# Fitting an antibody Fv to an Enterococcus transposase family protein

The surface this antibody covers centers on the N-terminal helix of its target, a transposase family protein from Enterococcus. That helix presents an aspartate, histidines and aliphatic side chains, and the neighboring strands and loops add a largely hydrophobic patch.

Target sequence: MPDLHHIKLLLGIKDKNIFITNVESKSIKNIKSLVVSATLSKEIRRCPLCKQMNHEGMIVKNGKKKSLMQLNKCANQLTYLALAKQRYHCRGCHTYFTANTYIVDRNCFIAKQVRYKILEELTEKQAMTTIA

Starting Fv: VH: EVQLQQSGPELVQPGASVKISCKTSGYDFTLSFMHWVKQSHGKSLEWIGGIFPALELPSYKQSFKDKATLTVDKSSSTAYMELNSLTSEDSAVYYCATDRPLYWGQGTLVTVSA VL: DILLTQSPAILSVSPGERVSFSCRASQSVSRYLHWFQQRINGSPRLLIEYATKLVSGIPSRFSGSGSGTDFTLTINSVESEDIADYYCQQFDTFPLTFGSGTKLEIK

The two are predicted to dock like this:
């Protein structure tokens, strides 16, 4: 439900394909934390690899890839963005791909310190271009 | 039942400050954004700012950044707005409003006398 | 800041008539628009959320339509209790902004 839109605005998340679905208090690594849950899904008009147009179910949804990103510490409250990224399958070339986002840090609580946290996570897992 | 109870009317002199309270019940105060809105006599509504209590993090309309201060007390489920350096332009009814669910307080009349 | 222009400023109608309120945004707000009612001496009351969704407990004679920049609130058959000011409010972007309002009068 996109009824948490004001939280998205407060956090400075500008990607229109990100929707906040929940906010809750949870224990993360045995520390009480605020978790902001969101989805990322895009309209796919063509396969990014084979360039085939998405006609009649050529590109279908195929599960989600979840990531947990630490945001800036807000008012001494440890806060995370739990992002469920839509995964797709192209039936034309039989490849899989995941919705991506660039997080805009100027108007987001993802400040310089959080950008370093995101870089650390990405460097450990894979290269991504989430830095402006 | 969601209830937002604001503090009573204020009659103050120019240059003074006032702190308006908005005591809430019936919903999860910490996980609902709280807005503050100004309504001058016979005029439209103007958003002052809002605060997300779980983060104690406010956002302000630029014209109110130096006028208003938004705070919360999570233990009492109460939001506050302090208005400083009052002038006759600040005479208005001030509302608190929740975001989820969307309910409005009864309003607090602030009158700045000459 | 997103300007919301409401027209007309005053609507004067007879009971039972259909009435429409207009709200135009200076840029697209998608469907992030609310409609509020404010009776004399009362607090604003949410009628329509997200441009088109009727709020629980609001009479079905109220409806909302539109997206982007042009929005309409409609009362199918006006009743005397509908005498109030009506405001649109966008929440796509901070600062949140309100329209100047439309006053509904009953002849």
């Amino acid at each position: 439900m996109p009824d948490l839109h004001h939280i998205k605005l407060l956090l400075g998340i500008k990607d229109k394909n990100i929707f906040i679905t929940n906010v809750e208090s949870k224990s993360i690594k045995n520390i009480k934390s605020l978790v902001v849950s969101a989805t990322l899904s895009k309209e796919i008009r063509r396969c990014p690899l084979c360039k085939q147009m998405n006609h009649e179910g050529m590109i279908v949804k195929n599960g989600k890839k979840k990531s947990l990103m630490q945001l800036n510490k807000c008012a001494n409250q440890l806060t995370y963005l739990a992002l469920a990224k839509q995964r797709y399958h192209c039936r034309g070339c039989h490849t899989y791909f995941t919705a991506n986002t660039y997080i805009v840090d100027r108007n987001c609580f993802i400040a310089k310190q959080v950008r370093y946290k995101i870089l650390e996570e990405l460097t450990e897992k894979q290269a991504m271009t989430t830095i402006a | 039942e969601v209830q937002l109870q604001q503090s009573g009317p204020e009659l103050v002199q120019p240059g003074a400050s006032v702190k308006i309270s908005c005591k809430t019940s019936g919903y999860d105060f910490t996980l609902s954004f709280m807005h503050w809105v100004k309504q001058s006599h016979g005029k439209s509504l103007e958003w002052i700012g809002g605060i997300f209590p779980a983060l104690e993090l406010p956002s302000y309309k630029q014209s109110f950044k130096d006028k208003a201060t938004l705070t919360v007390d999570k233990s009492s489920s109460t939001a506050y707005m302090e208005l400083n350096s009052l002038t006759s332009e600040d005479s208005a009814v001030y509302y608190c409003a929740t975001d989820r669910p969307l309910y409005w307080g009864q309003g607090t009349l602030v009158t700045v006398s000459a | 800041d997103i300007l919301l222009t409401q027209s007309p400023a005053i609507l004067s109608v007879s009971p039972g008539e259909r009435v429409s309120f207009s709200c135009r945004a200076s840029q697209s707000v998608s469907r992030y628009l609310h409609w509020f009612q404010q009776r004399i001496n009362g607090s604003p009351r949410l009628l329509i959320e997200y441009a088109t969704k009727l709020v629980s407990g609001i009479p079905s004679r109220f409806s909302g339509s539109g997206s982007g920049t042009d929005f309409t609130l409609t009362i199918n058959s006006v009743e005397s209790e509908d005498i109030a000011d009506y405001y649109c409010q966008q929440f796509d972007t901070f600062p949140l902004t309100f329209g100047s309002g439309t006053k509904l009068e009953i002849k």

Nothing here is measured in a lab; both the structures and the effects of the swaps are computed predictions. H: and L: mark the binder's heavy and light chains, and unprefixed residues belong to the target. Numbering runs sequentially along each chain rather than following an antibody scheme. Each candidate is built from and compared with the working design, meaning the best one so far.

## 1. H:S59E

The H:S59E variant is predicted to bind on par with the starting design. H:Ser59, in CDR-H2, only grazes Leu10, and glutamate does the same. A position this peripheral seems to accept a charge without profiting from it, and the swap is not kept.

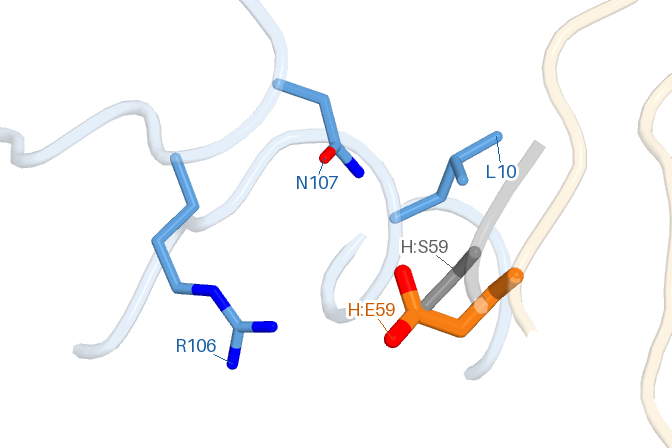
H:S59E near Leu10, Arg106 and Asn107, with the old side chain in gray, the new one in orange and target residues in blue. Throughout, dashed lines are the polar contacts of just the one model drawn; the text follows the consensus of the predictions, so the two can differ.

## 2. L:Y32A + L:Y50F + L:K53R

Given L:Y32A + L:Y50F + L:K53R, the candidate is expected to roughly equal the working design in binding. Alanine gives up the contact between L:Tyr32 and His5. L:Tyr50 lies against Asp3 and hydrogen bonds to its backbone, whereas phenylalanine, lacking the hydroxyl, rests on Met1 and Pro2. L:Arg53 loses the lysine's faint contact with Met1.

Elsewhere, H:Asp99 meets Asp3 and L:Phe91 meets Pro2, while H:Arg100 leaves Leu4. Gains and losses may cancel, and none of these swaps is carried forward.

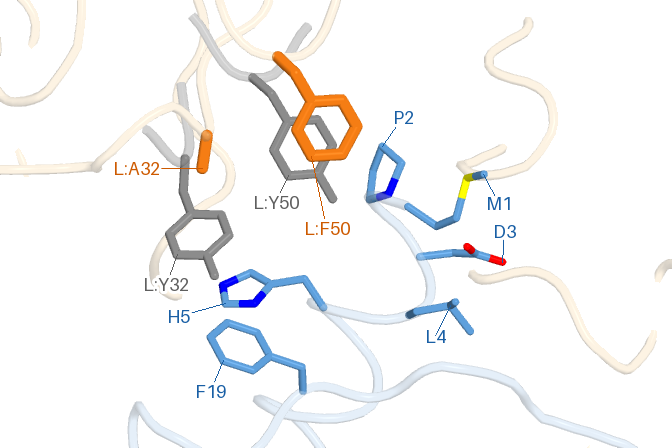
L:Y50F and L:Y32A with target residues Met1 through His5 and Phe19.

## 3. H:L31V

The predicted consequence of H:L31V is weakened binding. H:Leu31, in CDR-H1, sits against Val23 on a target strand. The valine candidate has no reliable placement on the target, so its contacts cannot be read. A shorter, beta-branched side chain may simply fail to reach Val23. Leucine stays.

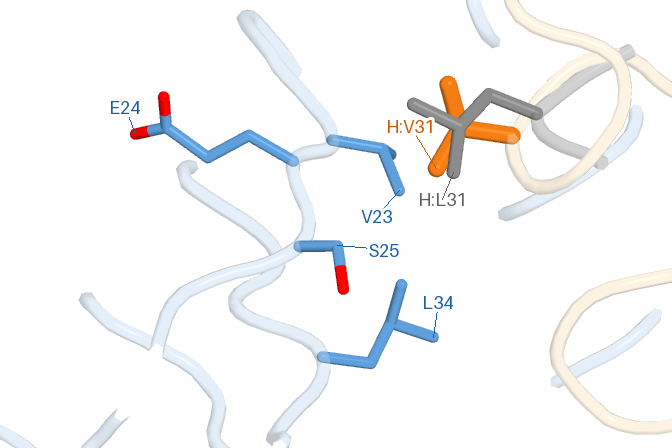
H:L31V beside Val23, Glu24, Ser25 and Leu34.

## 4. H:L55E

The binder bearing H:L55E is predicted to stick to the target less well than the working design. H:Leu55, in CDR-H2, nestles among Leu34, Cys74 and Gln77. With glutamate, the modelled complex is too uncertain to interpret. A plausible reason is the cost of stripping water from a carboxylate in a spot suited to leucine. The swap is dropped.

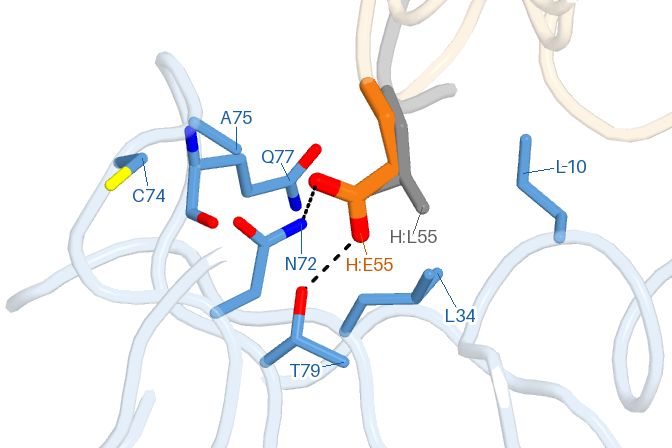
H:L55E among target residues including Leu34, Cys74 and Gln77.

## 5. L:D92N

The model suggests that L:D92N has little effect on recognition of the target. This CDR-L3 residue hydrogen bonds to His5 through its backbone both before and after the swap, which probably explains why removing the side chain's charge hardly matters. The working design keeps aspartate.

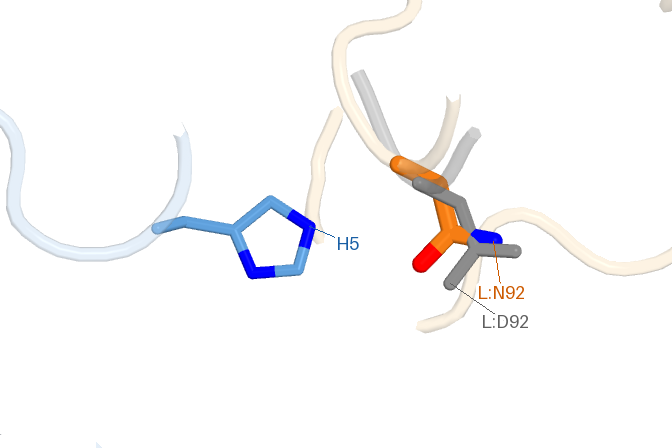
L:D92N next to His5.

## 6. H:R100G

Per the model, H:R100G probably boosts affinity by a wide margin. H:Arg100, in CDR-H3, lies against Asp3 and Leu4, while glycine only brushes Asp3 and His6. Its neighbor H:Asp99 also loses its hydrogen bond and packing with His6.

Lost contacts do not explain a gain. My inference is that the bulky arginine keeps the helix from seating well, or that glycine allows a more suitable loop shape. This candidate becomes the working design.

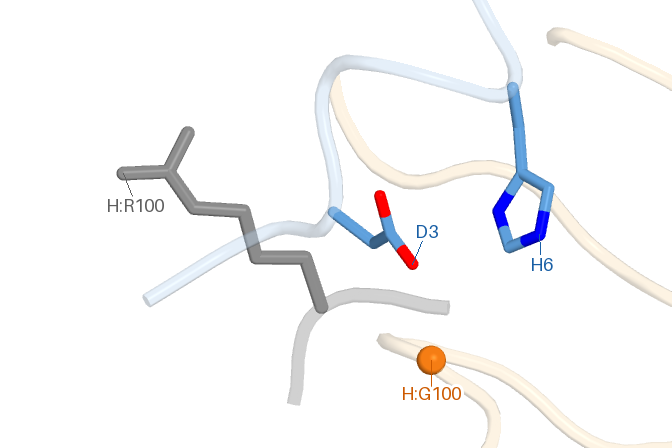
H:R100G near Asp3 and His6, with the old binder laid onto the new pose.

## 7. H:F33V + H:P58A

The H:F33V + H:P58A variant is predicted to show stronger binding than the working design. In CDR-H1, H:Phe33 contacts His6 and Leu10. Valine keeps those, adds Ile7, and hydrogen bonds to Asp3 through its backbone. H:Ala58 skims Leu10 just as the proline does.

Around them, H:His35 gains a hydrogen bond to His6, H:Glu56 reaches Ala75, and H:Phe52 trades Leu10 for Leu34. The smaller valine may let the helix settle closer, though removing proline could also relax CDR-H2, so the credit cannot be assigned. Both swaps are carried forward.

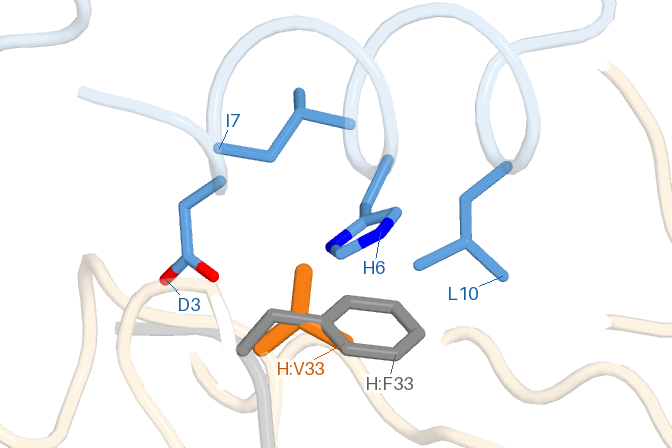
H:F33V with Asp3, His6, Ile7 and Leu10.

## 8. H:G50P + H:F52T + L:Y50Q

Given H:G50P + H:F52T + L:Y50Q, binding is expected to fall far short of the working design's. H:Phe52 bridges Ile7 on the helix and Leu34 on a strand. Threonine contacts Leu10 instead, as does the new H:Pro50, and L:Gln50 retains only a trace of the tyrosine's contact with Pro2. H:Leu55 also trades Gln77 for Leu11, and L:Leu96 leaves His6.

Losing the aromatic bridge is a plausible cause, but proline could also strain the backbone. All three swaps are discarded.

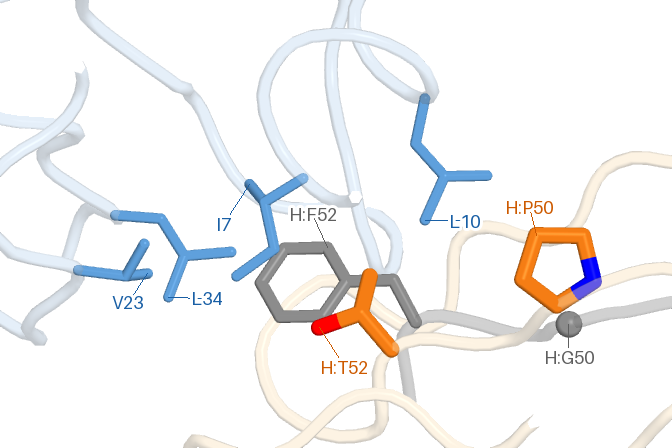
H:F52T and H:G50P with Ile7, Leu10, Val23 and Leu34.

## 9. H:V33F + H:G100R + L:D92E

The computed consequence of H:V33F + H:G100R + L:D92E is greatly weakened binding. In the working design, H:Val33 and H:Gly100 both make backbone hydrogen bonds to Asp3. These vanish with the larger residues, although phenylalanine still covers His6, Ile7 and Leu10, and arginine finds Leu4. H:Phe52 loses Leu34, while L:Glu92 preserves the backbone bond to His5.

The pattern fits the idea that bulk keeps Asp3 away from the heavy chain backbone. The working design stands.

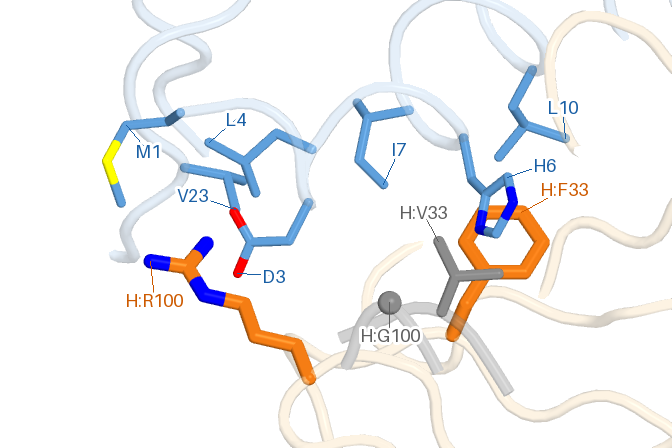
H:V33F and H:G100R with target residues including Asp3, Leu4, His6, Ile7 and Leu10.

## 10. H:F52Y

The binder bearing H:F52Y is predicted to hold the target less well than the working design. Tyrosine still spans Ile7 and Leu34, but H:Glu56 loses Ala75. The only chemical difference is a hydroxyl, which may be poorly accommodated in these nonpolar surroundings. Phenylalanine stays.

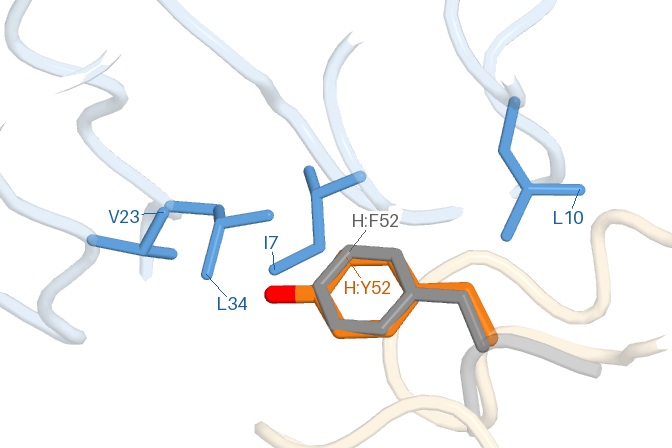
H:F52Y amid Ile7, Leu10, Val23 and Leu34.

## 11. H:L57M + H:D99G + L:F91G

The model suggests that H:L57M + H:D99G + L:F91G leaves recognition about the same. H:Met57 keeps the leucine's contacts with Leu10 and Leu11 and extends to Cys74, Asn107, Cys108 and Phe109. H:Gly99 removes a negative charge close to Asp3 but loses a backbone hydrogen bond to it. L:Gly91 gives up the packing against His5 and His6 and the backbone bond to His5, while L:Phe94 picks up His6.

Helpful and harmful changes may be masking each other. None is kept.

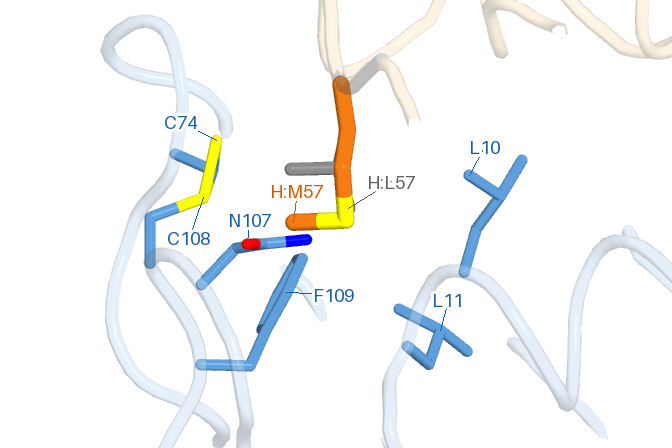
H:L57M with Leu10, Leu11, Cys74, Asn107, Cys108 and Phe109.

## 12. H:P53A + H:L57M + H:G100R

Per the model, H:P53A + H:L57M + H:G100R probably lowers affinity. Neither H:Pro53 nor its replacement makes lasting contact with the target, and H:Met57 here touches Leu11 and Cys74 but not Leu10. H:Arg100 leans on Asp3 and Leu4 in place of the glycine's backbone bond to Asp3. Candidate 6 makes arginine the leading suspect, though this combination does not isolate it. The swaps are set aside.

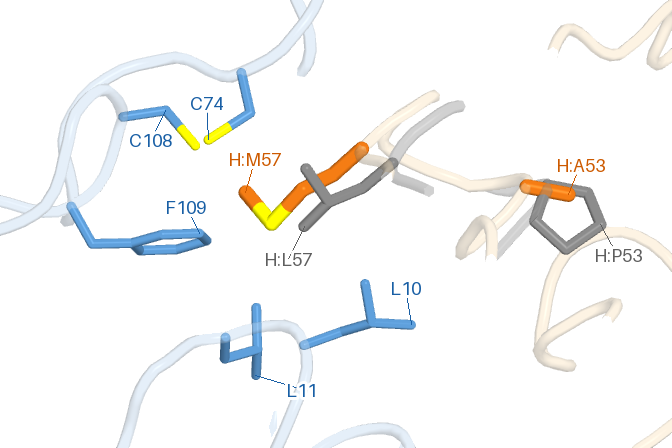
H:L57M and H:P53A with Leu10, Leu11, Cys74, Cys108 and Phe109.

## 13. H:F52E

The H:F52E variant is predicted to show far weaker binding than the working design. The ring between Ile7 and Leu34 gives way to a carboxylate, and no dependable binding geometry emerges. Together with the tyrosine and threonine candidates, this suggests that the site prefers a large, fully nonpolar side chain. H:Phe52 is retained.

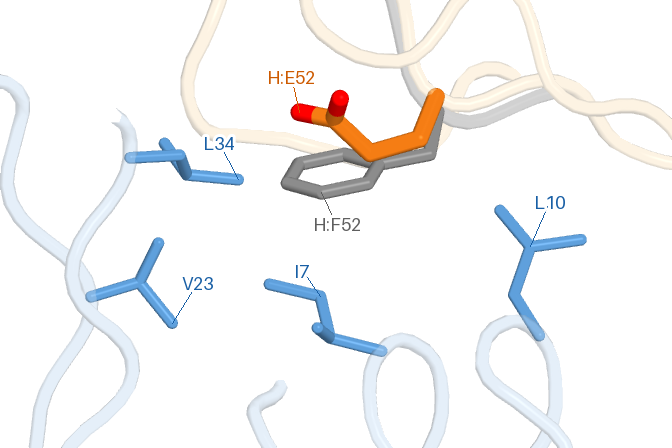
H:F52E with Ile7, Leu10, Val23 and Leu34.

## 14. L:F94W

Given L:F94W, the candidate is expected to fall short of the working design in binding. L:Phe94, in CDR-L3, covers Leu9 and Leu10, and tryptophan reaches His6 as well. New hydrogen bonds link the H:Gly100 backbone to His6 and L:Tyr50 to the Met1 backbone, but H:His35 loses its bond to His6 and H:Leu57 loses Leu11. The larger ring may disturb an already snug fit around His6, and it is not adopted.

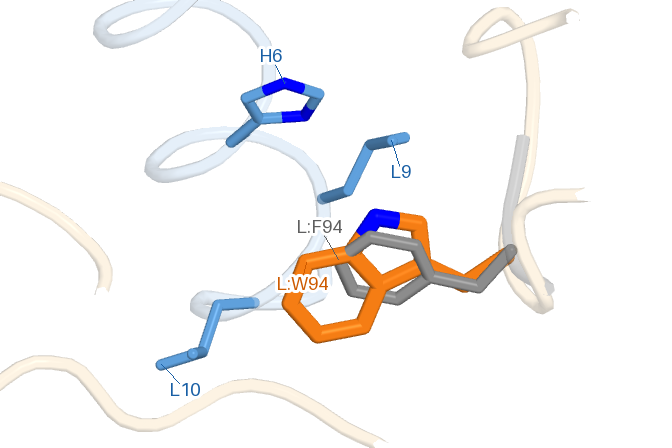
L:F94W beside His6, Leu9 and Leu10.

## 15. H:A54V + H:E56G + H:G100R

The modelled consequence of H:A54V + H:E56G + H:G100R is weakened binding. H:Val54 keeps the alanine's contact with Leu34 and adds Gln77, while H:Gly56 gives up Ala75. H:Arg100 rests on Pro2 and Leu4, again without the backbone bond to Asp3. H:Phe52 loses Leu34 and H:Leu57 loses Leu10.

Every return of this arginine accompanies a poorer prediction, although always alongside other swaps. The working design is unchanged.

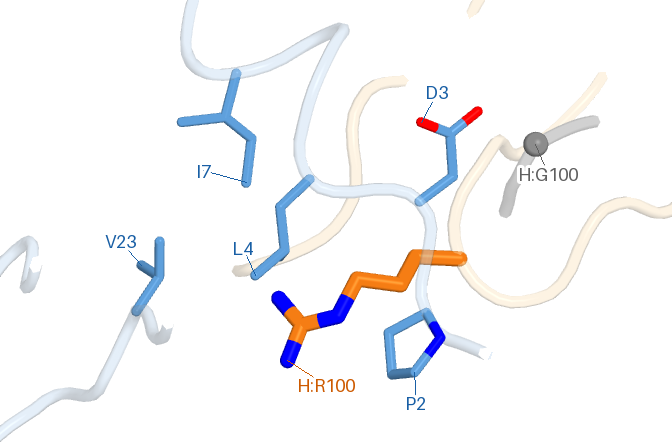
H:G100R near Pro2, Asp3, Leu4, Ile7 and Val23, with the old binder laid onto the new pose.

## 16. H:D99K + L:R31V + L:F91Y

The binder bearing H:D99K + L:R31V + L:F91Y is predicted to stick to the target better than the working design. H:Asp99 makes a backbone hydrogen bond to Asp3 but also puts like charges close together. Lysine gives up that bond and only grazes Asp3, so relief of repulsion is a likelier benefit than a salt bridge.

L:Tyr91 keeps the phenylalanine's interactions with His5 and His6 and adds Pro2. Nearby, the framework residue L:Glu49 meets Pro2, and L:Tyr50 lies against Met1 and hydrogen bonds to its backbone. Neither L:Arg31 nor L:Val31 steadily touches the target. The individual contributions cannot be separated, and all three swaps are kept.

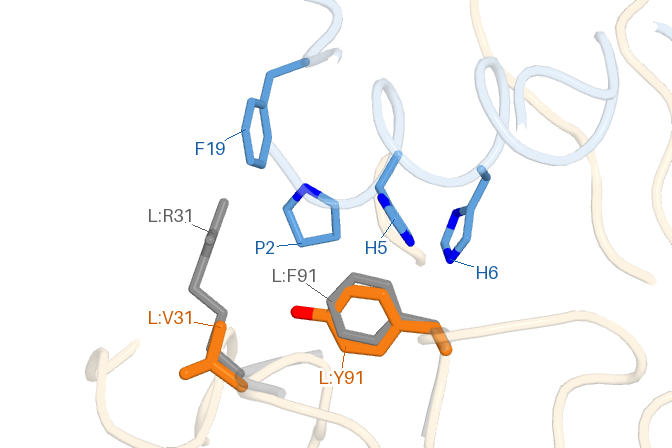
L:F91Y and L:R31V with Pro2, His5, His6 and Phe19.

## The resulting design

Candidate 16 is the best overall. It carries H:F33V + H:P58A + H:D99K + H:R100G + L:R31V + L:F91Y and is predicted to bind far better than the start, with a confidently modelled interface.

Final Fv: VH: EVQLQQSGPELVQPGASVKISCKTSGYDFTLSVMHWVKQSHGKSLEWIGGIFPALELASYKQSFKDKATLTVDKSSSTAYMELNSLTSEDSAVYYCATKGPLYWGQGTLVTVSA VL: DILLTQSPAILSVSPGERVSFSCRASQSVSVYLHWFQQRINGSPRLLIEYATKLVSGIPSRFSGSGSGTDFTLTINSVESEDIADYYCQQYDTFPLTFGSGTKLEIK

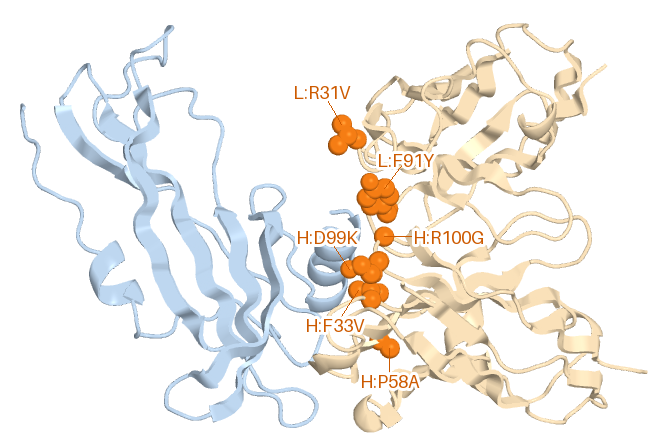
The whole final complex, with the target in pale blue, the binder in pale orange and side chains that differ from the start as orange spheres.

## What this target wants

The predictions favor room for the start of the target's helix. The clearest evidence is for H:Gly100. A compact H:Val33 and a non-acidic residue such as H:Lys99 near Asp3 also appear suitable, though each arrives with other swaps. Along the helix, H:His35 hydrogen bonds to His6, the backbones of L:Tyr91 and L:Asp92 hold His5, and the rings of L:Tyr50, L:Tyr91 and L:Phe94 cover Met1, Pro2, Leu9 and Leu10 between them.

On the adjoining patch, the predictions favor nonpolar side chains with enough reach: H:Phe52 across Ile7 and Leu34, H:Leu31 on Val23, H:Leu55 on Leu34 and Phe109, and H:Leu57 on Leu10 and Leu11.

They disfavor arginine in place of H:Gly100, glutamate in place of H:Phe52 or H:Leu55, an added hydroxyl on H:Phe52, shortening H:Leu31 to valine, and enlarging L:Phe94 to tryptophan. On this surface, how well a side chain fits appears to matter more than how much of the target it touches.